# UPF0102 protein CMH31_01340: minibinder mutation trials

Target, UPF0102 protein CMH31_01340: MVKTHKQKTYDRGIWAEKYAAGYLVAKGYKILEERYKTQYGEIDLIIQKGNVIAFVEVKSRRSIDEALESITPKMRTRIGNAAQYYLSQNEEAIYCDLRFDVIAIKPPLFLAHLDNAWCLDA

Starting binder, a 65-residue minibinder: NSEEEKRKAELRELIEIGEGYLKKLEKALAELEASGESTEEEIEAMKRKIREFKRIIARKKRELQ

A model of the two together, with the target as the first chain:
């Protein structure tokens, strides 16, 4: 079966997020949410390890620098808005440290994970 | 216009959500300080979160004006 260009692009996005989730589980993270969508924005992955909750953006890029460049101030604002909403719905997170991370993935073998890529108020 | 009205309504909702959460953070901080069971690092981490949320709320309020 031959997939269209649009279907291949969509499938690669989902594959990247699933690969990133597996990588994070292998690092000892618990996946709290995948593709967390709100009317204010969306977050690719919400993860936890110990007292840290991380809001993760997954980008199909060949470097962490390219991934960071693709995350505009508007996108950071919308991810932050979705995180705000998540926190309002999950009060136990009130005592957790919060982090915004980026994962850059480019098949077949590139993956880089940047902790603390930006602050909640960025 | 309709796009501008939607943007302002979203901002107002996010401000309300943020202010509600800020109240919970401030209550949690007061309880941590009163209990005497928390480290200075834990208290400072909570104070830092409160400052961040205050800045986010202030920025959104400025965007409404």
């Amino acid at each position: 079966m031959v997939k269209t260009h649009k279907q291949k692009t969509y499938d690669r996005g989902i594959w990247a997020e699933k690969y990133a989730a597996g990588y994070l589980v292998a690092k000892g993270y618990k996946i709290l949410e995948e593709r967390y969508k709100t009317q204010y924005g969306e977050i690719d992955l919400i993860i936890q390890k110990g007292n840290v909750i991380a809001f993760v953006e997954v980008k199909s890029r060949r470097s962490i620098d390219e991934a960071l460049e693709s995350i505009t101030p508007k996108m950071r604002t919308r991810i932050g808005n979705a995180a705000q909403y998540y926190l309002s719905q999950n009060e136990e997170a009130i005592y957790c440290d919060l982090r915004f991370d980026v994962i850059a993935i480019k098949p077949p073998l590139f993956l880089a994970h940047l902790d603390n890529a930006w602050c909640l108020d960025a | 216009n309709s796009e501008e009205e939607k943007r302002k309504a979203e901002l107002r909702e996010l401000i309300e959500i943020g202010e509600g959460y800020l109240k919970k953070l401030e209550k949690a901080l007061a309880e941590l300080e009163a209990s005497g069971e928390s480290t200075e690092e834990e208290i400072e981490a909570m104070k830092r979160k409160i400052r961040e949320f205050k800045r986010i709320i202030a920025r959104k309020k400025r965007e409404l004006q």

The structures and the binding outcomes on this page were all computed, and no measured affinity supports them.

## Trial 1: I17V

I17V, in the first helix of the binder, was computed to be unfavorable against the starting design, so the start stayed the incumbent. I17 had packed on the target's Y40, a loop residue. The valine that replaced it could not be placed with confidence, so no dependable contact with Y40 remained. Valine is also nonpolar but smaller, and the likeliest reading is that it filled the space beside Y40 less well.

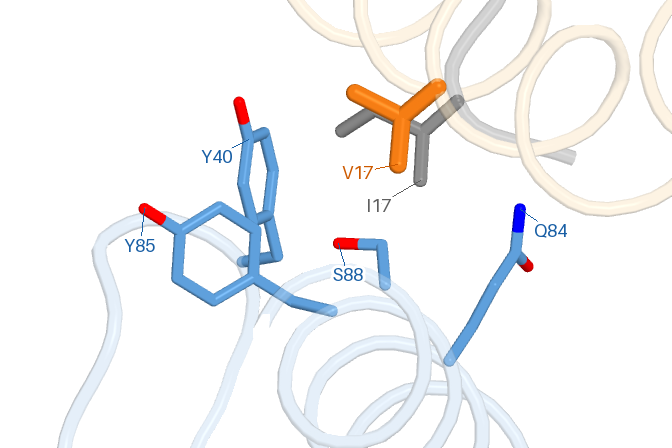
Close-up of I17V, with the old side chain in gray, the new one in orange and the target's Y40, Q84, Y85 and S88 in blue. In every panel, a dashed line is a polar contact in that particular model; only those that persist from model to model count as bonds in the text.

## Trial 2: E26Q

E26Q, also in helix 1, was computed to be strongly favorable, and it became the incumbent. The contacts do not explain why. Neither the original glutamate nor the new glutamine held a steady contact with the target, and the one listed change was a loss: the backbone of the binder's L14 no longer hydrogen-bonded to the target's Q84. The mutation removed a negative charge while keeping a polar side chain of similar size, but whether that charge mattered is an open question.

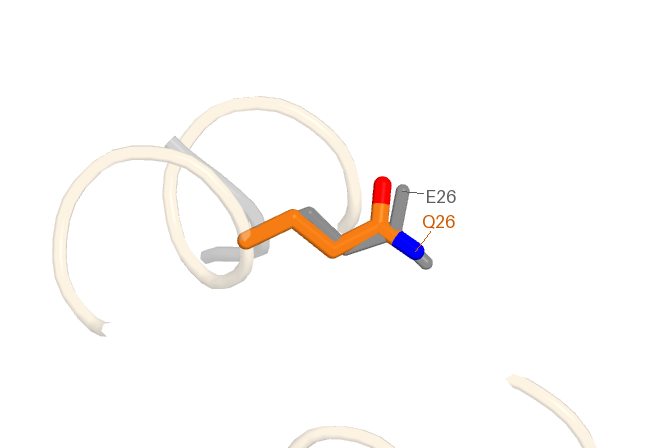
Close-up of E26Q, where no target residue is close enough to be drawn.

## Trial 3: G18L

G18L put a large nonpolar side chain where the incumbent had none, and the change was computed to be strongly unfavorable. The incumbent was kept. G18 sits in helix 1 and had only grazed Q84, a residue on a helix of the target. The leucine had no confidently modelled position. A bulky, greasy side chain probably suited this spot beside a polar glutamine poorly.

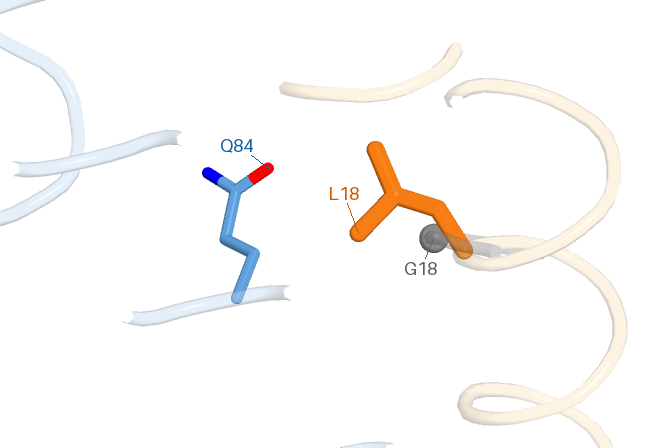
Close-up of G18L with the target's Q84.

## Trial 4: E13K

E13K reversed a charge in helix 1. The prediction was unfavorable, and the mutation was dropped. In the incumbent, E13 both hydrogen-bonded to the target's Y40 and packed against it. K13 still packed on Y40, but the hydrogen bond was gone. Its loss is a plausible reason for the weaker predicted binding, since the packing survived.

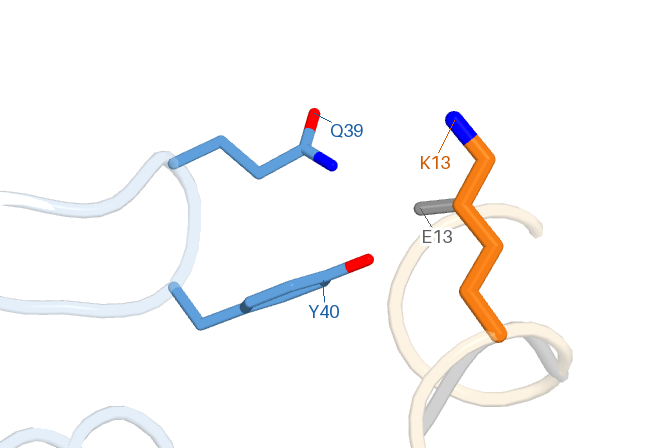
Close-up of E13K with the target's Q39 and Y40.

## Trial 5: Y21W

Y21W enlarged an aromatic residue in the middle of helix 1, and it was computed to be strongly unfavorable, leaving the incumbent in place. Y21 had packed on L87 and I94 of the target. W21 kept both and added E91 and A93, while R55, in the binder's second helix, lost its packing on D121. More contact did not mean a better prediction here. The larger ring system may have been too big for the site, though the contacts alone do not show this.

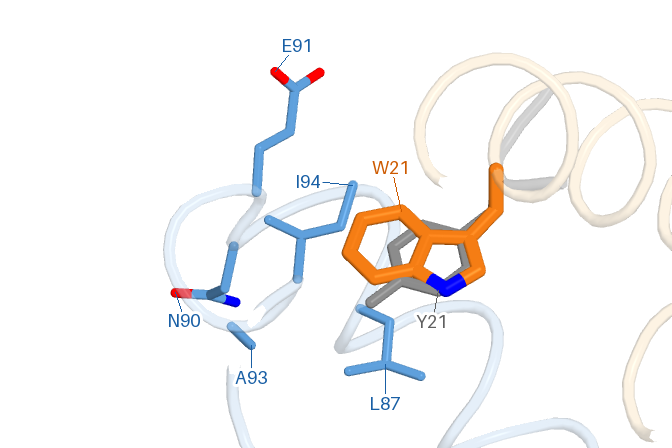
Close-up of Y21W with the target's L87, N90, E91, A93 and I94.

## Trial 6: L25K

L25K swapped a nonpolar residue of helix 1 for a charged one and was computed to be neutral, so it was not carried forward. L25 had packed on I94. K25 still did, and its side chain also hydrogen-bonded to the backbone of I94 and C96. Those were the very bonds that K49, in helix 2, had been making, and K49 lost them. M46 also lost its packing on Y95, while I17 and K24 gained some contacts. One lysine seems to have taken over the other's role, which would fit the lack of net change.

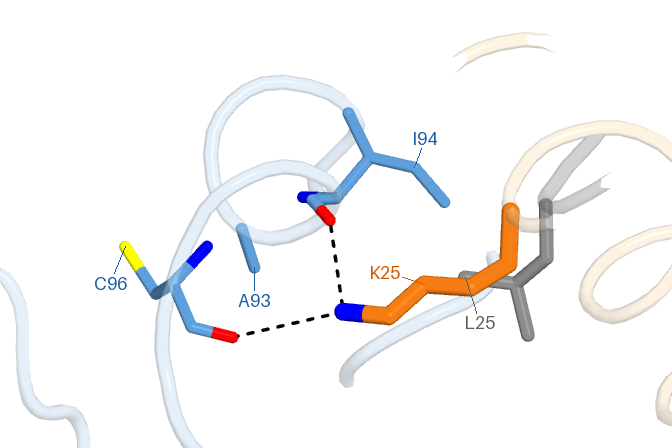
Close-up of L25K with the target's A93, I94 and C96.

## Trial 7: K60P

K60P, near the end of helix 2, was computed to be strongly unfavorable, and the incumbent stood. K60 had hydrogen-bonded to N81 and Q84, both on a helix of the target. P60 was not placed with confidence, and its side chain has no group that could make such bonds. Proline also tends to disrupt helices, so the harm may have come from the lost bonds, from a disturbed helix, or from both.

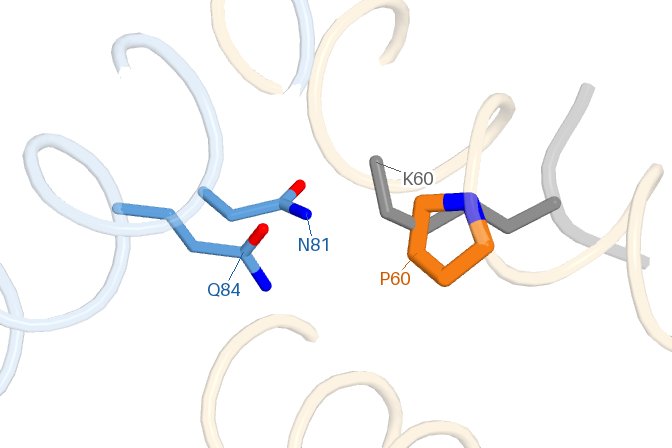
Close-up of K60P with the target's N81 and Q84.

## Trial 8: E10L

E10L, near the start of helix 1, was computed to be favorable and replaced the incumbent, which now carried E10L+E26Q. E10 had packed on Y40. L10 kept that contact and added packing on the neighboring loop residue Q39. The starting model had also shown a salt bridge between E10 and the target's R78, but it was not among the incumbent's contacts here. A nonpolar side chain probably suited the face of Y40 better than a charged one.

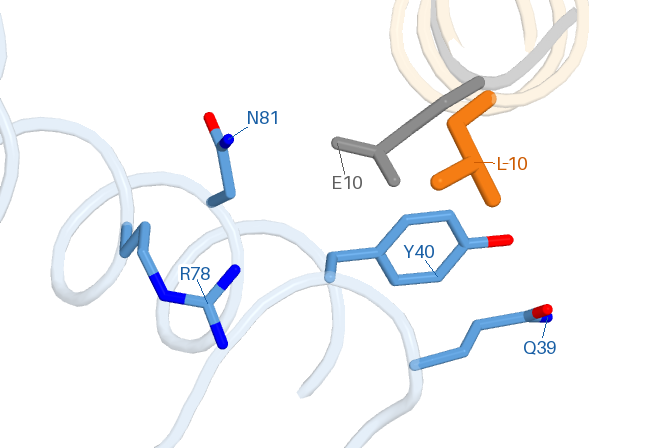
Close-up of E10L with the target's Q39, Y40, R78 and N81.

## Trial 9: Y21H

Y21H returned to the middle of helix 1 with a smaller, more polar ring. It was computed to be strongly unfavorable and was not kept. Y21 had packed on L87 and I94, whereas H21 reached only I94. Elsewhere, E31 lost a hydrogen bond to Y95 and R55 lost its packing on D121. A polar ring was probably a poor match for the nonpolar L87 and I94.

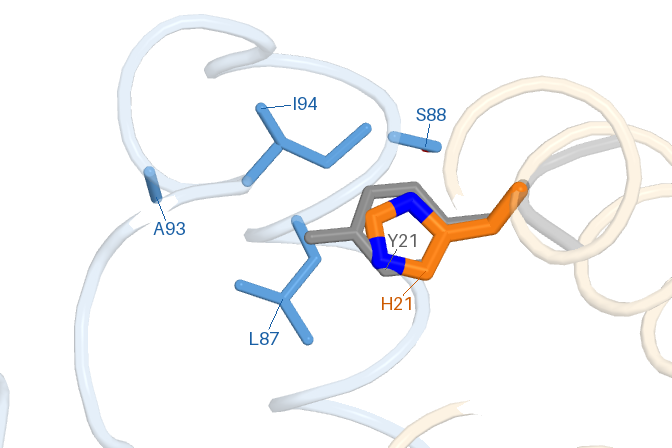
Close-up of Y21H with the target's L87, S88, A93 and I94.

## Trial 10: K60Q

K60Q exchanged a charged side chain near the end of helix 2 for a neutral polar one. The outcome was computed to be neutral, and the incumbent kept its lysine. K60 had hydrogen-bonded to N81, while Q60 bonded to Q84 instead. L14 also gained packing on Q84, and F53 on L87. One hydrogen bond to the same target helix had replaced another, which may be why so little changed.

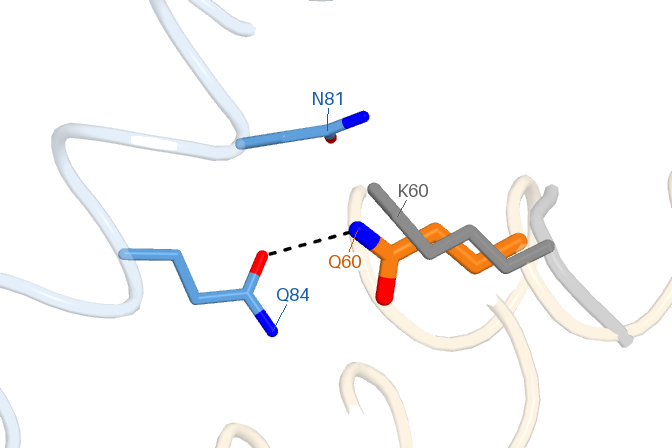
Close-up of K60Q with the target's N81 and Q84.

## Trial 11: L32I

L32I changed only the shape of a nonpolar side chain in helix 1, yet it was computed to be unfavorable, and the incumbent was retained. L32 had packed on the target's Y95, a loop residue, but I32 hardly reached it. The nearby E31 also lost its hydrogen bond to Y95. Weaker contact with Y95 is a possible cause, held with some doubt because the two losses came together.

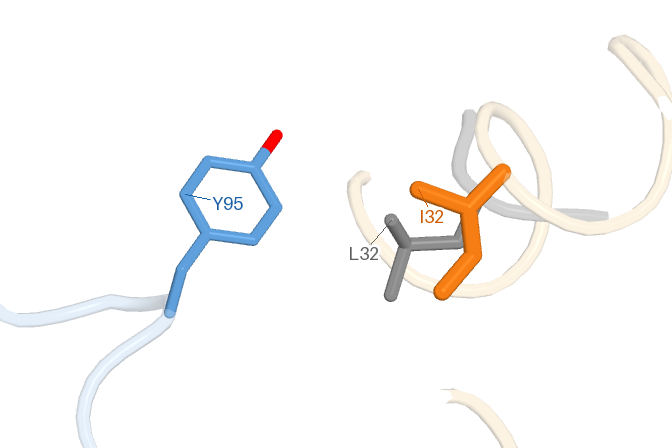
Close-up of L32I with the target's Y95.

## Trial 12: Y21I

Y21I took the ring away from position 21 altogether. This was computed to be neutral, and the incumbent was unchanged. I21 kept the packing on I94 but lost L87. Around it, E31, L32 and M46 all lost contacts with Y95, while L25 gained one there, I17 gained packing on Q84, and K24 on I94. Isoleucine is nonpolar and not oversized, which may be why it was tolerated where histidine and tryptophan were not. The result also shows that losing L87, or the E31 and L32 contacts with Y95, need not be costly by itself.

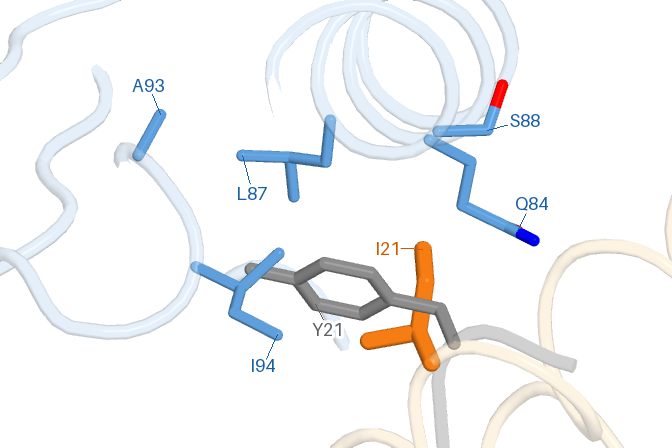
Close-up of Y21I with the target's Q84, L87, S88, A93 and I94.

## Trial 13: K60R

K60R kept the positive charge near the end of helix 2 but was computed to be unfavorable, so it was set aside. The contacts give no reason. K60 had hydrogen-bonded to N81. R60 kept that bond and added one to Q84, and F53 gained packing on Q84 as well. On paper the interface had grown, yet the prediction fell.

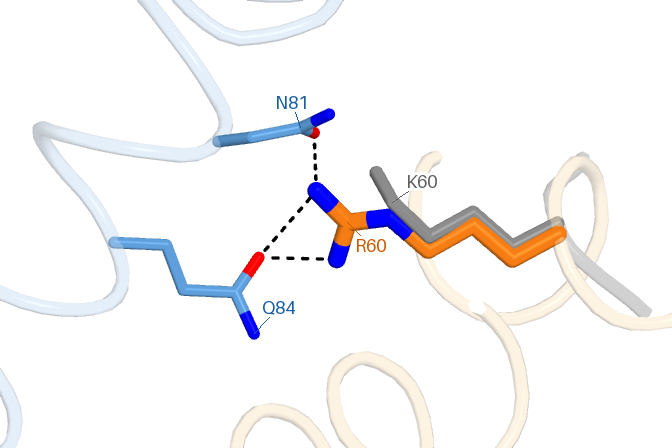
Close-up of K60R with the target's N81 and Q84.

## Trial 14: L10G

L10G stripped the side chain from position 10 and was computed to be unfavorable, so the incumbent's leucine stayed. L10 had packed on Q39 and Y40. G10 only brushed against Y40 and no longer touched Q39. The simplest inference is that the nonpolar side chain had been doing useful work against this loop.

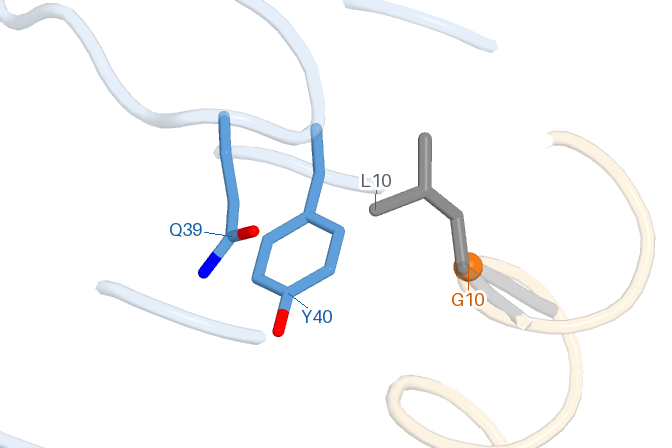
Close-up of L10G with the target's Q39 and Y40.

## Trial 15: G18N

G18N gave position 18 a modest polar side chain. It was computed to be favorable and became part of the incumbent, now E10L+G18N+E26Q. Where G18 had barely met Q84, N18 hydrogen-bonded to it and packed on it. I56, in helix 2, gained packing on Q84 too, while R55 lost its packing on D121. Asparagine is smaller than leucine and can pair with glutamine's polar group, which probably explains why it suited the site.

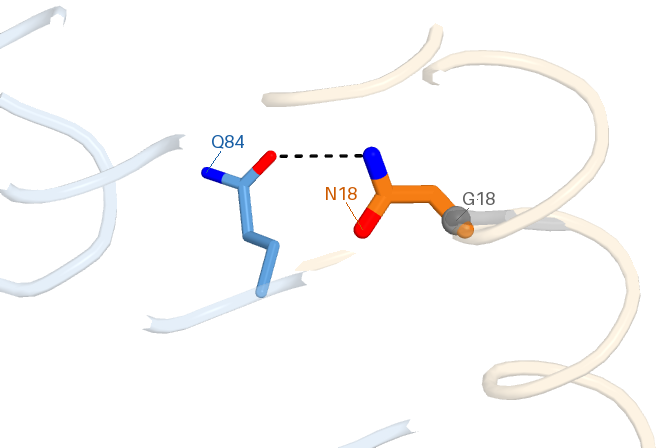
Close-up of G18N with the target's Q84.

## Trial 16: E13D

E13D shortened the acidic side chain in helix 1 and was computed to be neutral, so the glutamate remained. D13 kept both the hydrogen bond to Y40 and the packing against it. With the negative charge and both contacts preserved, little change would be expected.

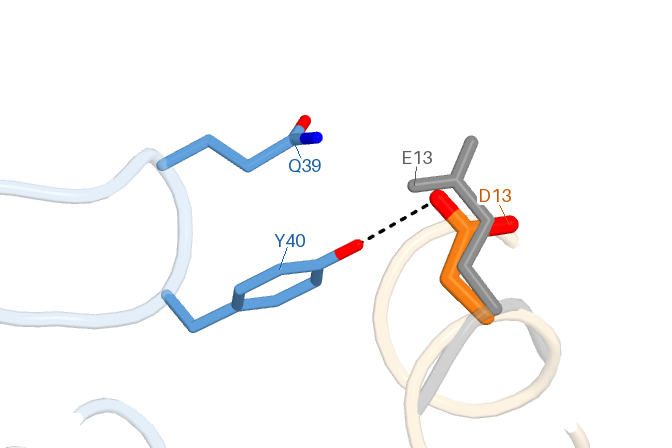
Close-up of E13D with the target's Q39 and Y40.

## Trial 17: E13L

E13L replaced the same acid with a nonpolar residue and was computed to be strongly unfavorable, leaving the incumbent as it was. L13 still packed on Y40 but could not hydrogen-bond to it. As with lysine at this position, packing alone did not seem to make up for the lost bond.

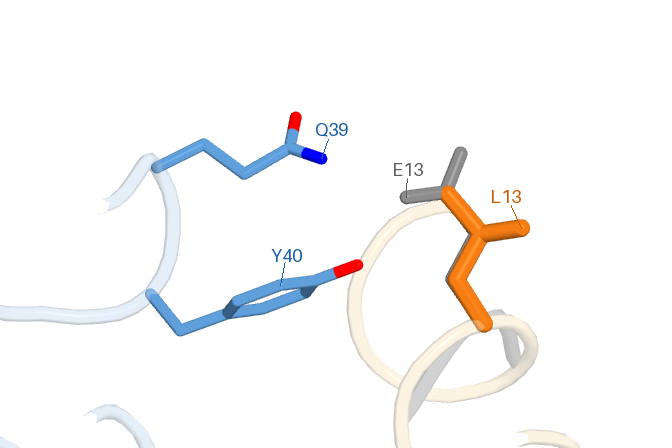
Close-up of E13L with the target's Q39 and Y40.

## Trial 18: A45H

A45H, in helix 2, was computed to be neutral and was not adopted. A45 had only grazed D97, on a strand of the target, and H45 did no more. The larger, polar ring made no firm new contact, in keeping with the flat outcome.

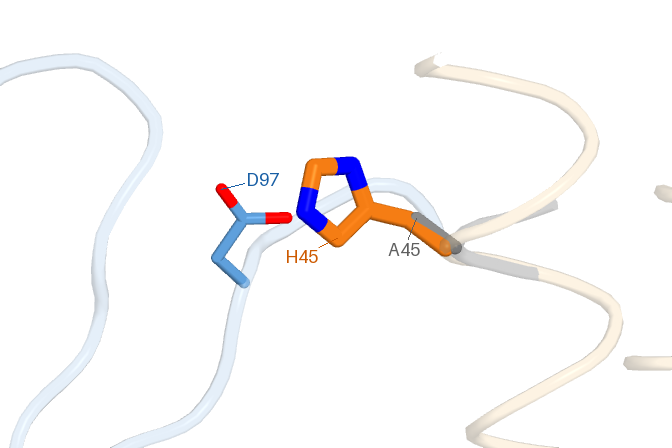
Close-up of A45H with the target's D97.

## Final design

The overall best was the starting design with E10L+G18N+E26Q, computed to be strongly favorable relative to the start.

Final binder: NSEEEKRKALLRELIEINEGYLKKLQKALAELEASGESTEEEIEAMKRKIREFKRIIARKKRELQ

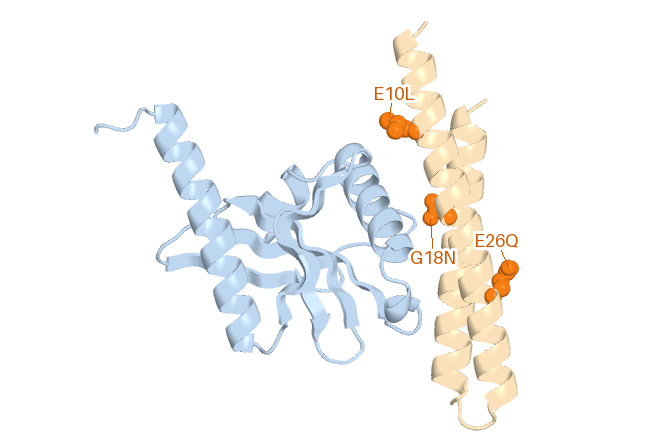
The whole final complex, with the target in pale blue, the binder in pale orange and the side chains that differ from the start as orange spheres.

## What this target wants from a binder

The predictions favor a first helix that treats the target's Y40 in two ways. Position 10 wants a nonpolar side chain: leucine did better than either glutamate or glycine. Position 13 wants an acid that hydrogen-bonds to Y40. Aspartate served as well as glutamate, while lysine and leucine kept the packing, lost the bond and fared worse. Position 17 favors isoleucine over valine.

Next to Q84, position 18 favors a modest polar residue such as asparagine, and bulky leucine is best avoided. Position 21, which faces L87 and I94, accepted tyrosine or isoleucine but not histidine or tryptophan. Position 25 tolerated leucine or lysine, and position 32 favored leucine over isoleucine beside Y95.

In helix 2, position 60 did equally well with lysine or glutamine, each hydrogen-bonding to the target. Proline should be avoided there, and arginine was worse for no visible reason. The modelled salt bridges from K24 to E91 and from R55 to D121 look sensible for this acidic patch, but neither binder residue was mutated.

Two cautions remain. E26Q gave a large predicted gain without touching the target, so its benefit is unexplained. And extra contacts were no guarantee of a better prediction, as Y21W and K60R both showed.